# Refining an antibody Fv against a plasmid mobilization protein

The starting design is an antibody Fv that lies across the helices of a plasmid mobilization protein from Actinomycetes.

Target: MSVRLGDDEIAELRSAAELAGLRLSGYIAEAALAAARNTRPPMHDPLRDCLMEVLSAETQLRRVGGNLNQAVAALHATGTAPAWLEHALGATMRVVARVDETIDALGRHIDRADRRRQRDRRPPST

Starting design: VH: QVQLVESGGGLIQPGGSLRLSCAVSGFEVDEARMTWVRQAPGKGLEWVSVIKQSGRTYYADSVVGRFTISRDNSKNTLYLQMNSLRAEDTAVYYCASDDPNKPFSYGLAYWGQGTLVTVSS VL: DIQMTQSPSTLSASVGDRVTITCRASQSVYDFLAWYQQKPGKAPKLLIYDAKKLQSGVPSRFSGSGSGTEFTLTISSLQPDDFATYYCQQSLYGYPWTFGQGTKVDIK

Predicted starting complex, target first:
């Protein structure tokens, strides 16, 4: 069985496989099975999950910078900010806020797990 | 259902310390962005500090280095430790939060009744 | 820091009047803006969030408009219960969050 993918798609899958600690073919098989089973794709290390969220946040912040550059160019060309620009920047800032909230959710999960470990390690009173 | 109740306000001399408490009911204190907002007598609202769900904290420039926000999840309580108090810190201090069921809403949906801190010699 | 400036500082109006309050930000806050109502001796109450969204339990005579640097709170038909001070507040990602200085609405 073979599947045709573009170079960009192969690069994306290869990066995801590397982060999951799998060979490309193994990642593709497990991800396809996860989709068929309605389960999560291979991301078994909580630290690796956190790295993926940080990388996603960096990418989205870079896109905000690109959108800002386009906004400045449009302002210089017309002398006024067009209405579509404010909407697009607002939508971009909503993406940034969602990423920040995702980072907070991960941090809360880690904090709750650490408190549970501290509680479980206390010796019983005698 | 949701209730925020502040306590610990009072009269203190300049340079003194106080710890404010906010008892949280209706949700767990680490489910929302827990915030302190103050209002000097006859003046407007001023944001003071926040502790986010992850435990990250932020402070207004007017209080950084003097105030410490914290929480105790086992008591479901938010705290504000105020040190090196000044006359300009005199205000009603409100505990406030966003709605934990609307994770993308940044409006402060829930407020306590406030506790008065007076700093005078 | 992003400065929020409200106008007018005070206004007098009659029951049934259409009331508008404006809020200006020193830089764009996009749609990250909330409006609060505060009555004497009481905590603030959230009216509008994300510039235009009505908080649950708030009467439909309240509405918000604007984006970027200019925002308006409108009360379509002023009621006796609407005598209060109103604050805008920016909630743009990052800190500090800042409030406008307030607008007191007095009933004639």
């Amino acid at each position: 069985m073979s599947v045709r993918l573009g170079d960009d798609e192969i690069a994306e899958l290869r990066s995801a496989a590397e982060l999951a600690g799998l060979r490309l073919s193994g990642y593709i098989a497990e991800a396809a099975l996860a989709a068929a089973r309605n389960t999560r794709p291979p991301m078994h290390d909580p630290l690796r999950d956190c790295l993926m969220e940080v990388l996603s946040a960096e990418t989205q912040l870079r896109r905000v910078g690109g959108n800002l550059n386009q906004a400045v160019a449009a302002l210089h060309a017309t002398g006024t900010a067009p209405a579509w620009l404010e909407h697009a920047l607002g939508a971009t800032m909503r993406v940034v806020a969602r990423v920040d909230e995702t980072i907070d959710a991960l941090g809360r999960h880690i904090d709750r797990a650490d408190r549970r470990r501290q509680r479980d390690r206390r010796p019983p009173s005698t | 259902q949701v209730q925020l109740v502040e306590s610990g306000g009072g009269l203190i001399q300049p340079g003194g310390s106080l710890r404010l408490s906010c008892a949280v009911s209706g949700f767990e204190v680490d489910e929302a962005r827990m915030t302190w907002v103050r209002q000097a007598p006859g003046k407007g609202l001023e944001w003071v500090s926040v502790i986010k769900q992850s435990g990250r904290t932020y402070y207004a420039d007017s209080v950084v280095g003097r105030f410490t926000i914290s929480r105790d999840n086992s008591k479901n309580t938010l705290y504000l430790q105020m040190n090196s108090l000044r006359a300009e810190d005199t205000a009603v201090y409100y505990c406030a939060s966003d709605d934990p069921n609307k994770p993308f809403s940044y409006g402060l949906a829930y407020w306590g009744q406030g506790t008065l801190v007076t700093v005078s010699s | 820091d992003i400065q929020m400036t409200q106008s007018p500082s005070t206004l007098s109006a009659s029951v049934g009047d259409r009331v508008t309050i404006t809020c200006r930000a020193s830089q764009s806050v996009y749609d990250f803006l909330a409006w609060y109502q505060q009555k004497p001796g009481k905590a603030p109450k959230l009216l509008i969030y994300d510039a235009k969204k009505l908080q649950s339990g708030v009467p439909s005579r309240f509405s918000g408009s604007g984006s970027g640097t200019e925002f308006t709170l409108t009360i379509s038909s002023l009621q006796p219960d609407d005598f209060a001070t109103y604050y805008c507040q920016q909630s743009l990602y990052g800190y500090p969050w800042t409030f406008g200085q307030g607008t007191k609405v007095d009933i004639k």

All structures and binding effects here are model predictions, and experiments might show otherwise. Numbering runs sequentially along each chain rather than by an antibody scheme. Binder residues are marked heavy or light, and unmarked residues belong to the target.

The heavy chain meets a charged surface. Heavy D30 and heavy E31 pair with R108, while heavy K52 and heavy R56 pair with D100 and D104. The light chain covers a more hydrophobic patch around L89, M93 and V96.

## 1. Light Y93L

When it comes to light Y93L, predicted binding to the target gets better. The CDR-L3 tyrosine rests against V96 and D100, and leucine keeps both contacts while adding A97. A smaller aliphatic side chain may fit this surface more closely. The variant becomes the parent sequence, on which further substitutions are made.

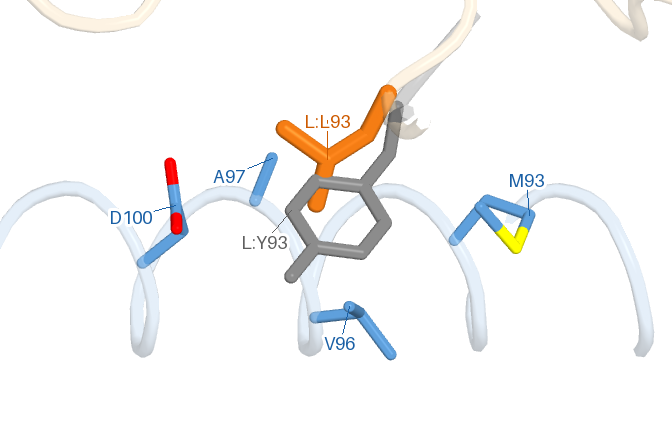
Light Y93L, with the old side chain gray, the new one orange, and target M93, V96, A97 and D100 blue. These views use one predicted model apiece and draw its polar contacts as dashes; only those that persist from model to model count as bonds in the text.

## 2. Heavy E31Y; light S28Y, L92I, L93R

If the binder undergoes heavy E31Y with light S28Y, L92I and L93R, its complex is expected to form far less readily. In the parent sequence, light S28 hydrogen-bonds to E86 and light L93 lies on V96 and A97, while the other sites only graze the target. Arginine may suit that nonpolar spot poorly, but the variant cannot be placed reliably, so the cause is uncertain. It is set aside.

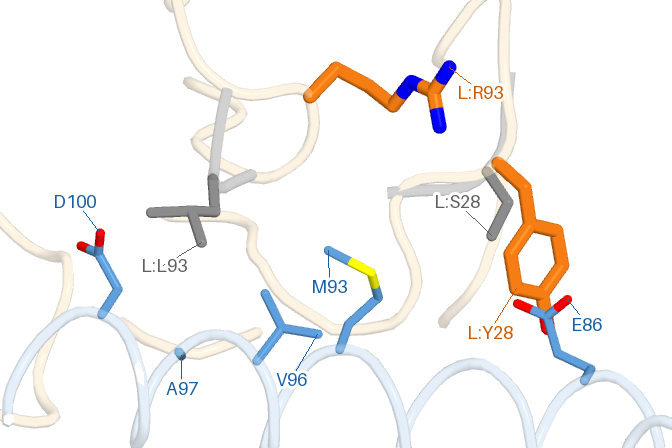
Light L93R and S28Y, overlaid on the earlier pose near target E86, V96, A97 and D100.

## 3. Heavy E28D, R33E, S54N; light L93F

Due to heavy E28D, R33E and S54N with light L93F, the modelled interaction is severely undermined. No dependable structure emerges, but the old contacts suggest liabilities. Heavy R33E reverses a charge that pairs with E101, and heavy S54N alters a serine hydrogen-bonded to D104. The parent sequence stands.

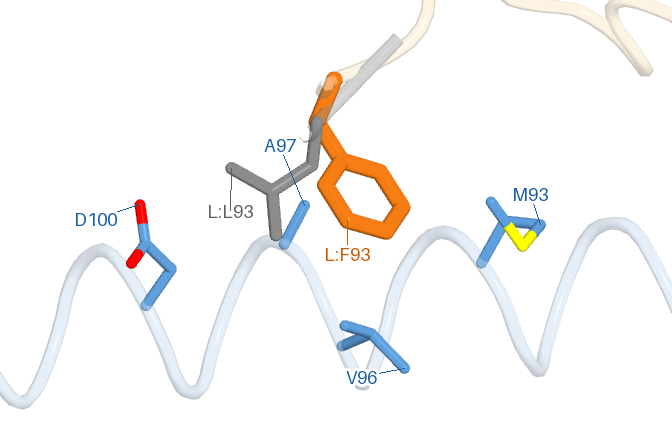
Light L93F beside target M93, V96, A97 and D100.

## 4. Light G94W

With light G94W, predicted binding stays about where it was. The CDR-L3 glycine makes no lasting contact, whereas tryptophan reaches R62 and M93. The added contact brings no clear benefit, and glycine stays.

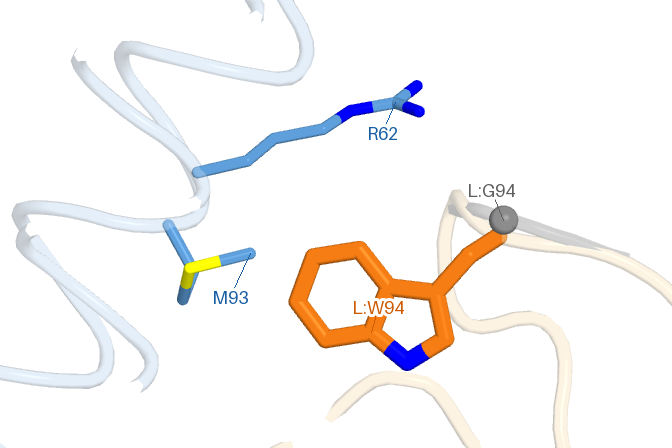
Light G94W with target R62 and M93.

## 5. Heavy D30N, R33G, F104L; light D31T

If the binder takes heavy D30N, R33G and F104L with light D31T, the complex is predicted to form much less readily. The substitutions remove the charges that link heavy D30 to R112, heavy R33 to E101 and light D31 to R94, and shrink the side chain lying on R98 and E101. Lost salt bridges are a plausible cause, though the new arrangement is unresolved. The variant is dropped.

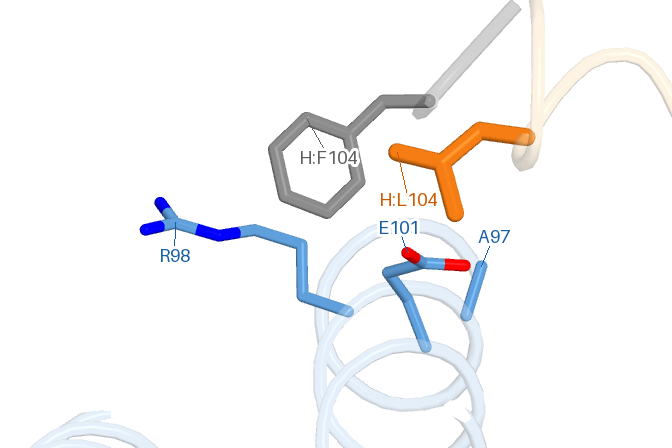
Heavy F104L near target A97, R98 and E101.

## 6. Heavy G55R

Due to heavy G55R, the computed interaction is reinforced. Glycine at this CDR-H2 position has no stable partner, but arginine lies against D111 and forms a salt bridge with it. That pairing apparently outweighs the nearby positive charge of R115. The substitution joins the parent sequence.

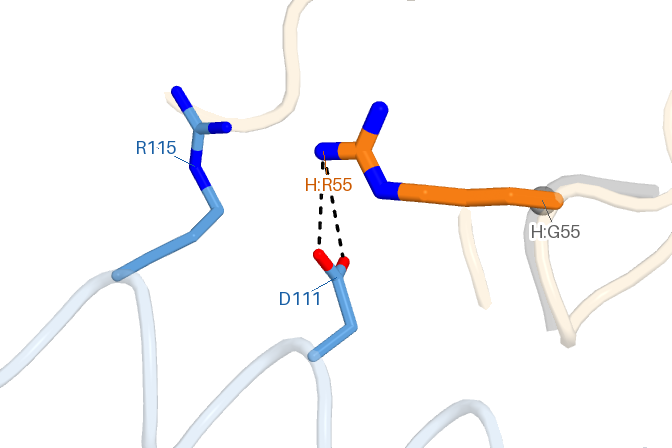
Heavy G55R with target D111 and R115.

## 7. Heavy Q53P

As for heavy Q53P, predicted binding is essentially unchanged. Proline touches D104 just as glutamine does. Nearby, heavy R56 gains contact with I103 while heavy K52 loses its salt bridge to D104, changes that may cancel. The parent sequence keeps glutamine.

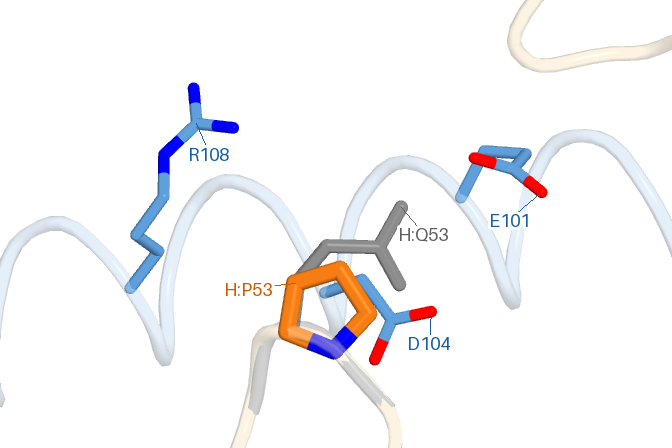
Heavy Q53P beside target E101, D104 and R108.

## 8. Heavy R56K, Y106N; light Y30E, G94T

If the binder undergoes heavy R56K and Y106N with light Y30E and G94T, its complex is expected to form far less readily. In the parent sequence, heavy R56 pairs with E58, D100 and D104, heavy Y106 hydrogen-bonds to E101 and the A97 backbone, and light Y30 covers L89, G90 and M93. A charge on that hydrophobic patch is probably costly, although no trustworthy pose confirms it. Nothing is carried forward.

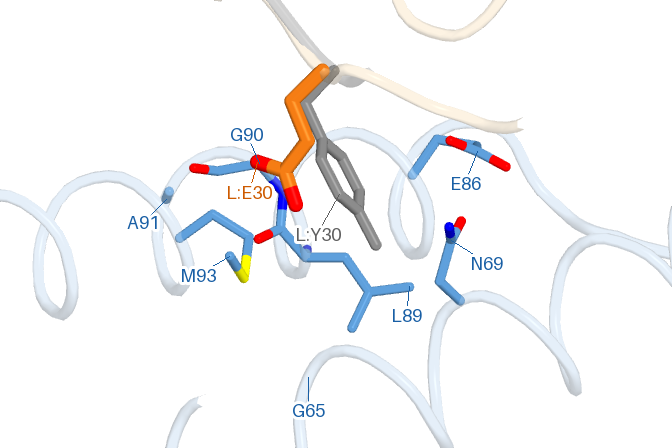
Light Y30E, overlaid on the earlier pose near target N69, L89, G90 and M93.

## 9. Heavy D30E, F104Y, Y106N; light S28T

Owing to heavy D30E, F104Y and Y106N with light S28T, the predicted interaction is greatly weakened. The least conservative change, heavy Y106N, removes the CDR-H3 ring that reaches A97 and E101. It also occurs in variant 8, which makes it a suspect, but neither variant isolates it or yields a reliable structure. The parent sequence is retained.

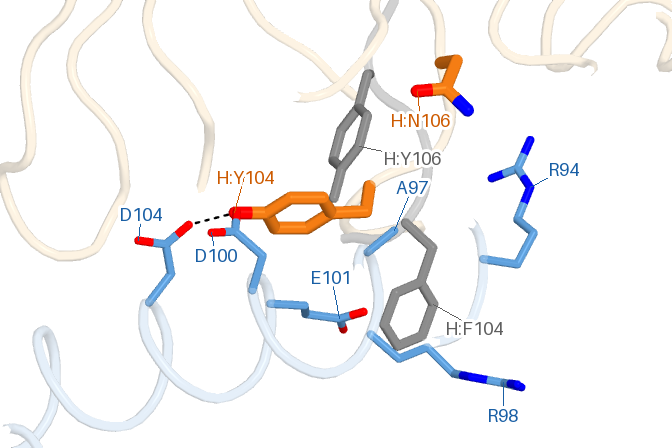
Heavy F104Y and Y106N among target R94, A97, R98 and E101.

## 10. Heavy Q53P, F104L; light Y30I, L93G

When it comes to heavy Q53P and F104L with light Y30I and L93G, modelled binding improves. Heavy P53 stays on D104, heavy L104 on R98 and E101, and light I30 on L89, G90 and M93, though without tyrosine's hydrogen bond to N69. Light G93 trades contact with V96 and D100 for a backbone hydrogen bond to R62.

Elsewhere, heavy R33 gains a salt bridge to D100, heavy K52 loses its bridge to D104, and heavy Y106 leaves A97. Smaller side chains may let the loops resettle, but no single substitution can be credited. All four are kept.

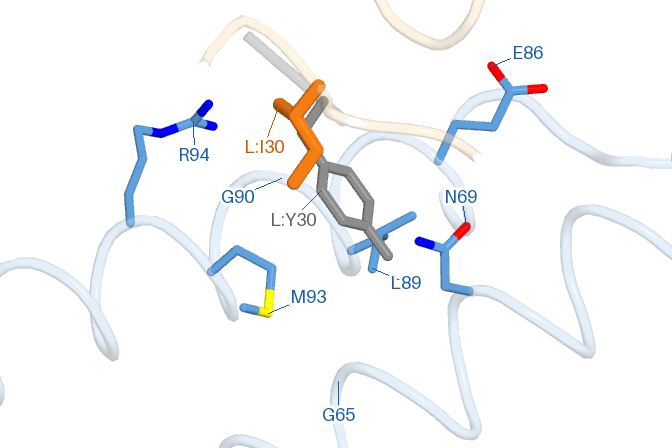
Light Y30I with target N69, L89, G90 and M93.

## 11. Heavy E31Q, R33S, S54N; light G93P

Should the binder take heavy E31Q, R33S and S54N with light G93P, the complex is predicted to form much less readily. The salt bridges from heavy E31 to R112 and heavy R33 to D100 vanish, as does hydrogen bonding from heavy S54 to D104. Light P93 adds contact with M93, V96 and A97, seemingly too little to repay the polar losses. The variant is discarded.

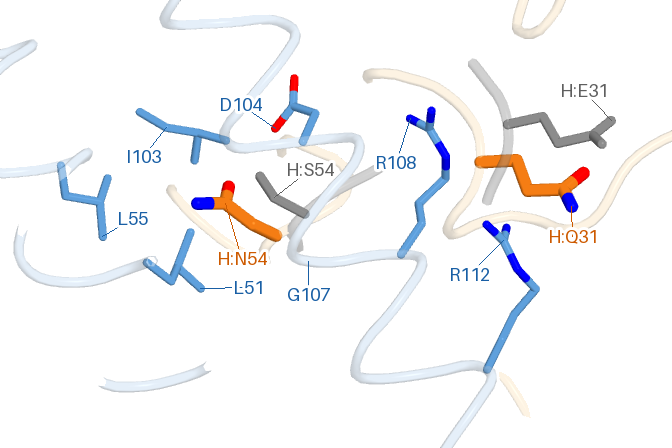
Heavy S54N and E31Q near target I103, D104, R108 and R112.

## 12. Heavy E28D, R55G, L104S; light I30F

Due to heavy E28D, R55G and L104S with light I30F, the computed interaction is undermined. Heavy D28 gains salt bridges to R108 and R112, and light F30 extends to N69. However, heavy G55 abandons D111, and heavy S104 loses leucine's close fit against R98 and E101. These losses probably dominate, in keeping with variant 6. The parent sequence stands.

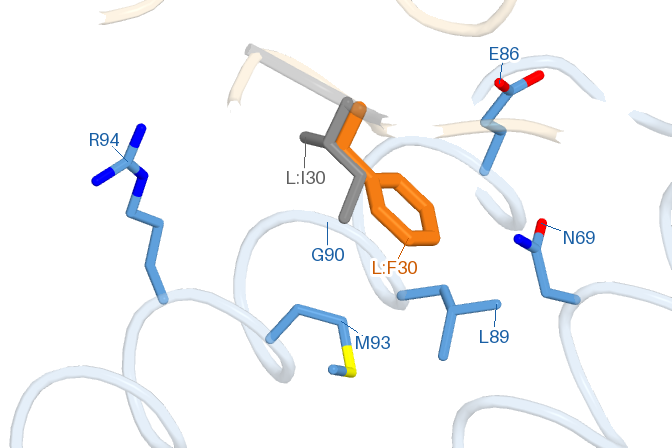
Light I30F beside target N69, L89, G90 and M93.

## 13. Heavy D98H; light Q27N, L92V, G94W

With heavy D98H and light Q27N, L92V and G94W, predicted binding gets better. Light W94 lies along R62, G65, G66, N69 and M93 and hydrogen-bonds to the R62 backbone. The target's glycines plausibly leave a flat bed for the ring. Light N27 gains a hydrogen bond to N69, light V92 lets go of M93, and heavy R33 loses its bridge to D100. Heavy position 98 has no persistent target contact before or after.

Since light G94W alone makes little difference in variant 4, any benefit from it probably depends on the changed surroundings. All four substitutions enter the parent sequence.

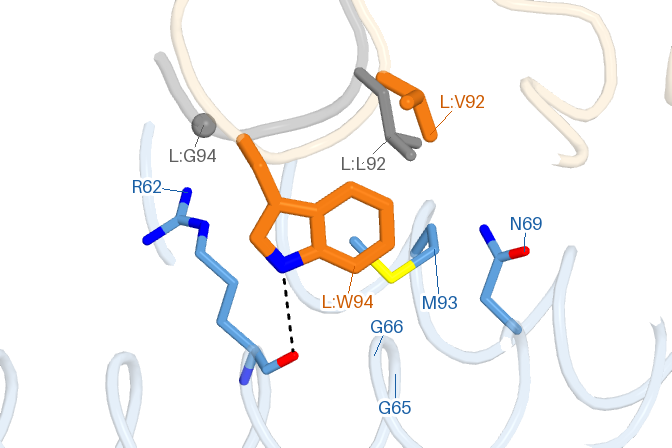
Light G94W and L92V with target R62, G65, G66, N69 and M93.

## 14. Heavy P53K, S54K, R56H; light I30R

If the binder undergoes heavy P53K, S54K and R56H with light I30R, its complex is expected to form far less readily. The variant replaces the serine bonded to D104 and the arginine paired with E58, D100 and D104, and puts a charge where isoleucine covers L89 and M93. Any of these could be responsible, as the binding geometry is uncertain. None is kept.

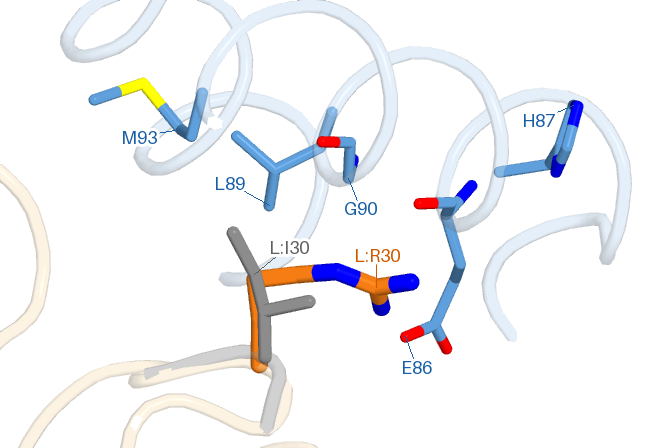
Light I30R, overlaid on the earlier pose near target E86, L89, G90 and M93.

## 15. Light D31Y

After light D31Y, the modelled interaction is largely undisturbed. In the parent sequence this CDR-L1 aspartate only brushes R94, so replacing it probably costs little. Tyrosine leans on R94 without evident advantage, and aspartate stays.

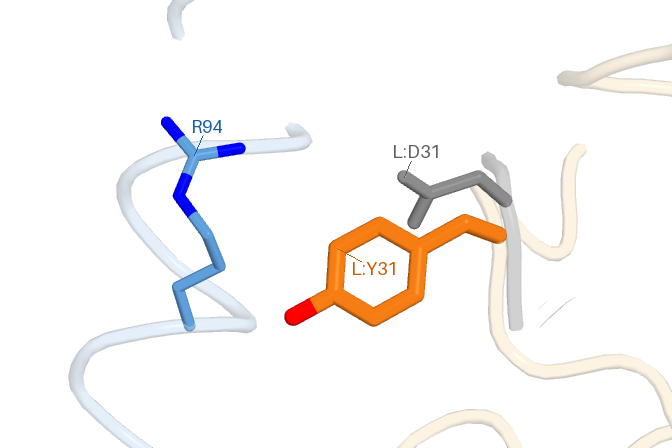
Light D31Y beside target R94.

## 16. Heavy S54E

In the case of heavy S54E, predicted binding gets worse. Glutamate touches I103 and G107, but replaces serine's hydrogen bonding to D104 with a nearby like charge. Heavy R56 also loses its salt bridge to D104, although heavy R33 gains one. Repulsion and extra bulk likely disturb this polar network, and serine is retained.

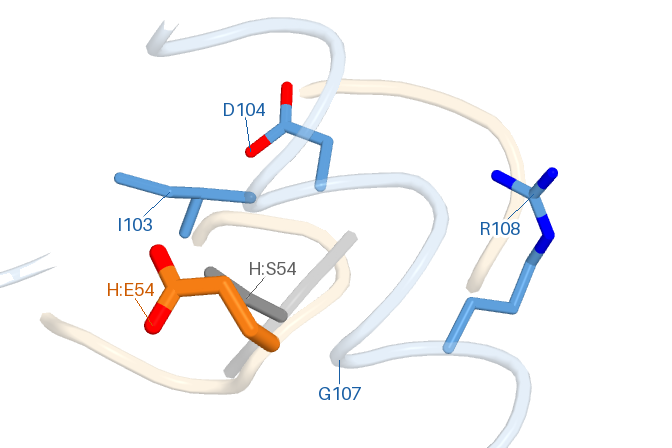
Heavy S54E among target I103, D104, G107 and R108.

## 17. Heavy P103V

If the binder takes heavy P103V, the complex is predicted to form about as readily. Both proline and valine at this CDR-H3 position rest on E101. Salt bridges appear from heavy E31 to R108 and heavy R33 to E101, while heavy N73 leaves R115, with no clear net effect. Proline stays.

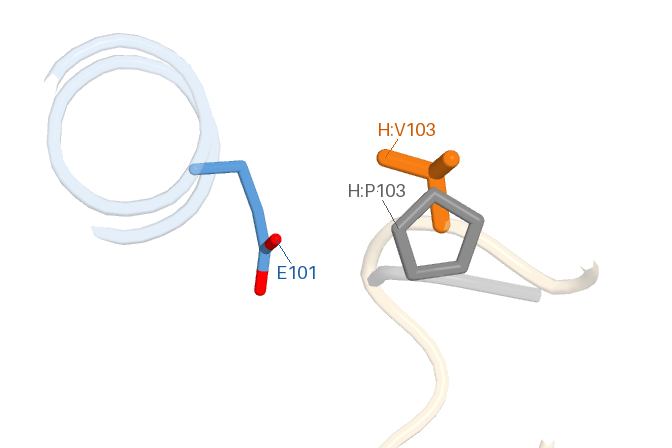
Heavy P103V beside target E101.

## What the target wants from a binder

Variant 13 is the best design overall, with predicted binding far better than that of the start. It carries heavy Q53P, G55R, D98H and F104L, and light Q27N, Y30I, L92V, Y93G and G94W.

Final design: VH: QVQLVESGGGLIQPGGSLRLSCAVSGFEVDEARMTWVRQAPGKGLEWVSVIKPSRRTYYADSVVGRFTISRDNSKNTLYLQMNSLRAEDTAVYYCASHDPNKPLSYGLAYWGQGTLVTVSS VL: DIQMTQSPSTLSASVGDRVTITCRASNSVIDFLAWYQQKPGKAPKLLIYDAKKLQSGVPSRFSGSGSGTEFTLTISSLQPDDFATYYCQQSVGWYPWTFGQGTKVDIK

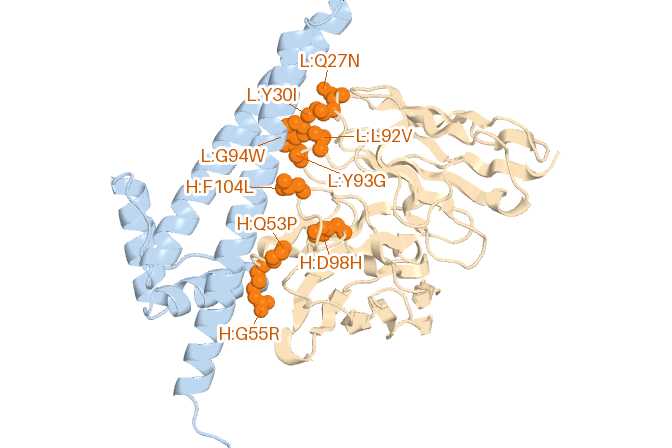
The final complex, with the target pale blue, the binder pale orange, and side chains that differ from the start as orange spheres.

The predictions favor a basic CDR-H2 against the target's acidic residues, with heavy K52 at D100, heavy R55 at D111, and heavy R56 at E58, D100 and D104. Among them, heavy position 54 is best served by a small hydrogen-bonding serine. Acidic heavy D30 complements R112, and a hydrophobic side chain at heavy position 104 lies along R98 and E101.

On the light chain, they favor nonpolar light I30 and light F32 around M93, together with a glycine at light position 93 and a tryptophan at light position 94 that engage the helix bearing R62. Support for these choices comes from combined substitutions and contacts, so it is less direct than for heavy R55.

The predictions argue against an acid facing D104. More tentatively, they also disfavor charges at light position 30, the loss of heavy R33, and shortening heavy Y106 to asparagine.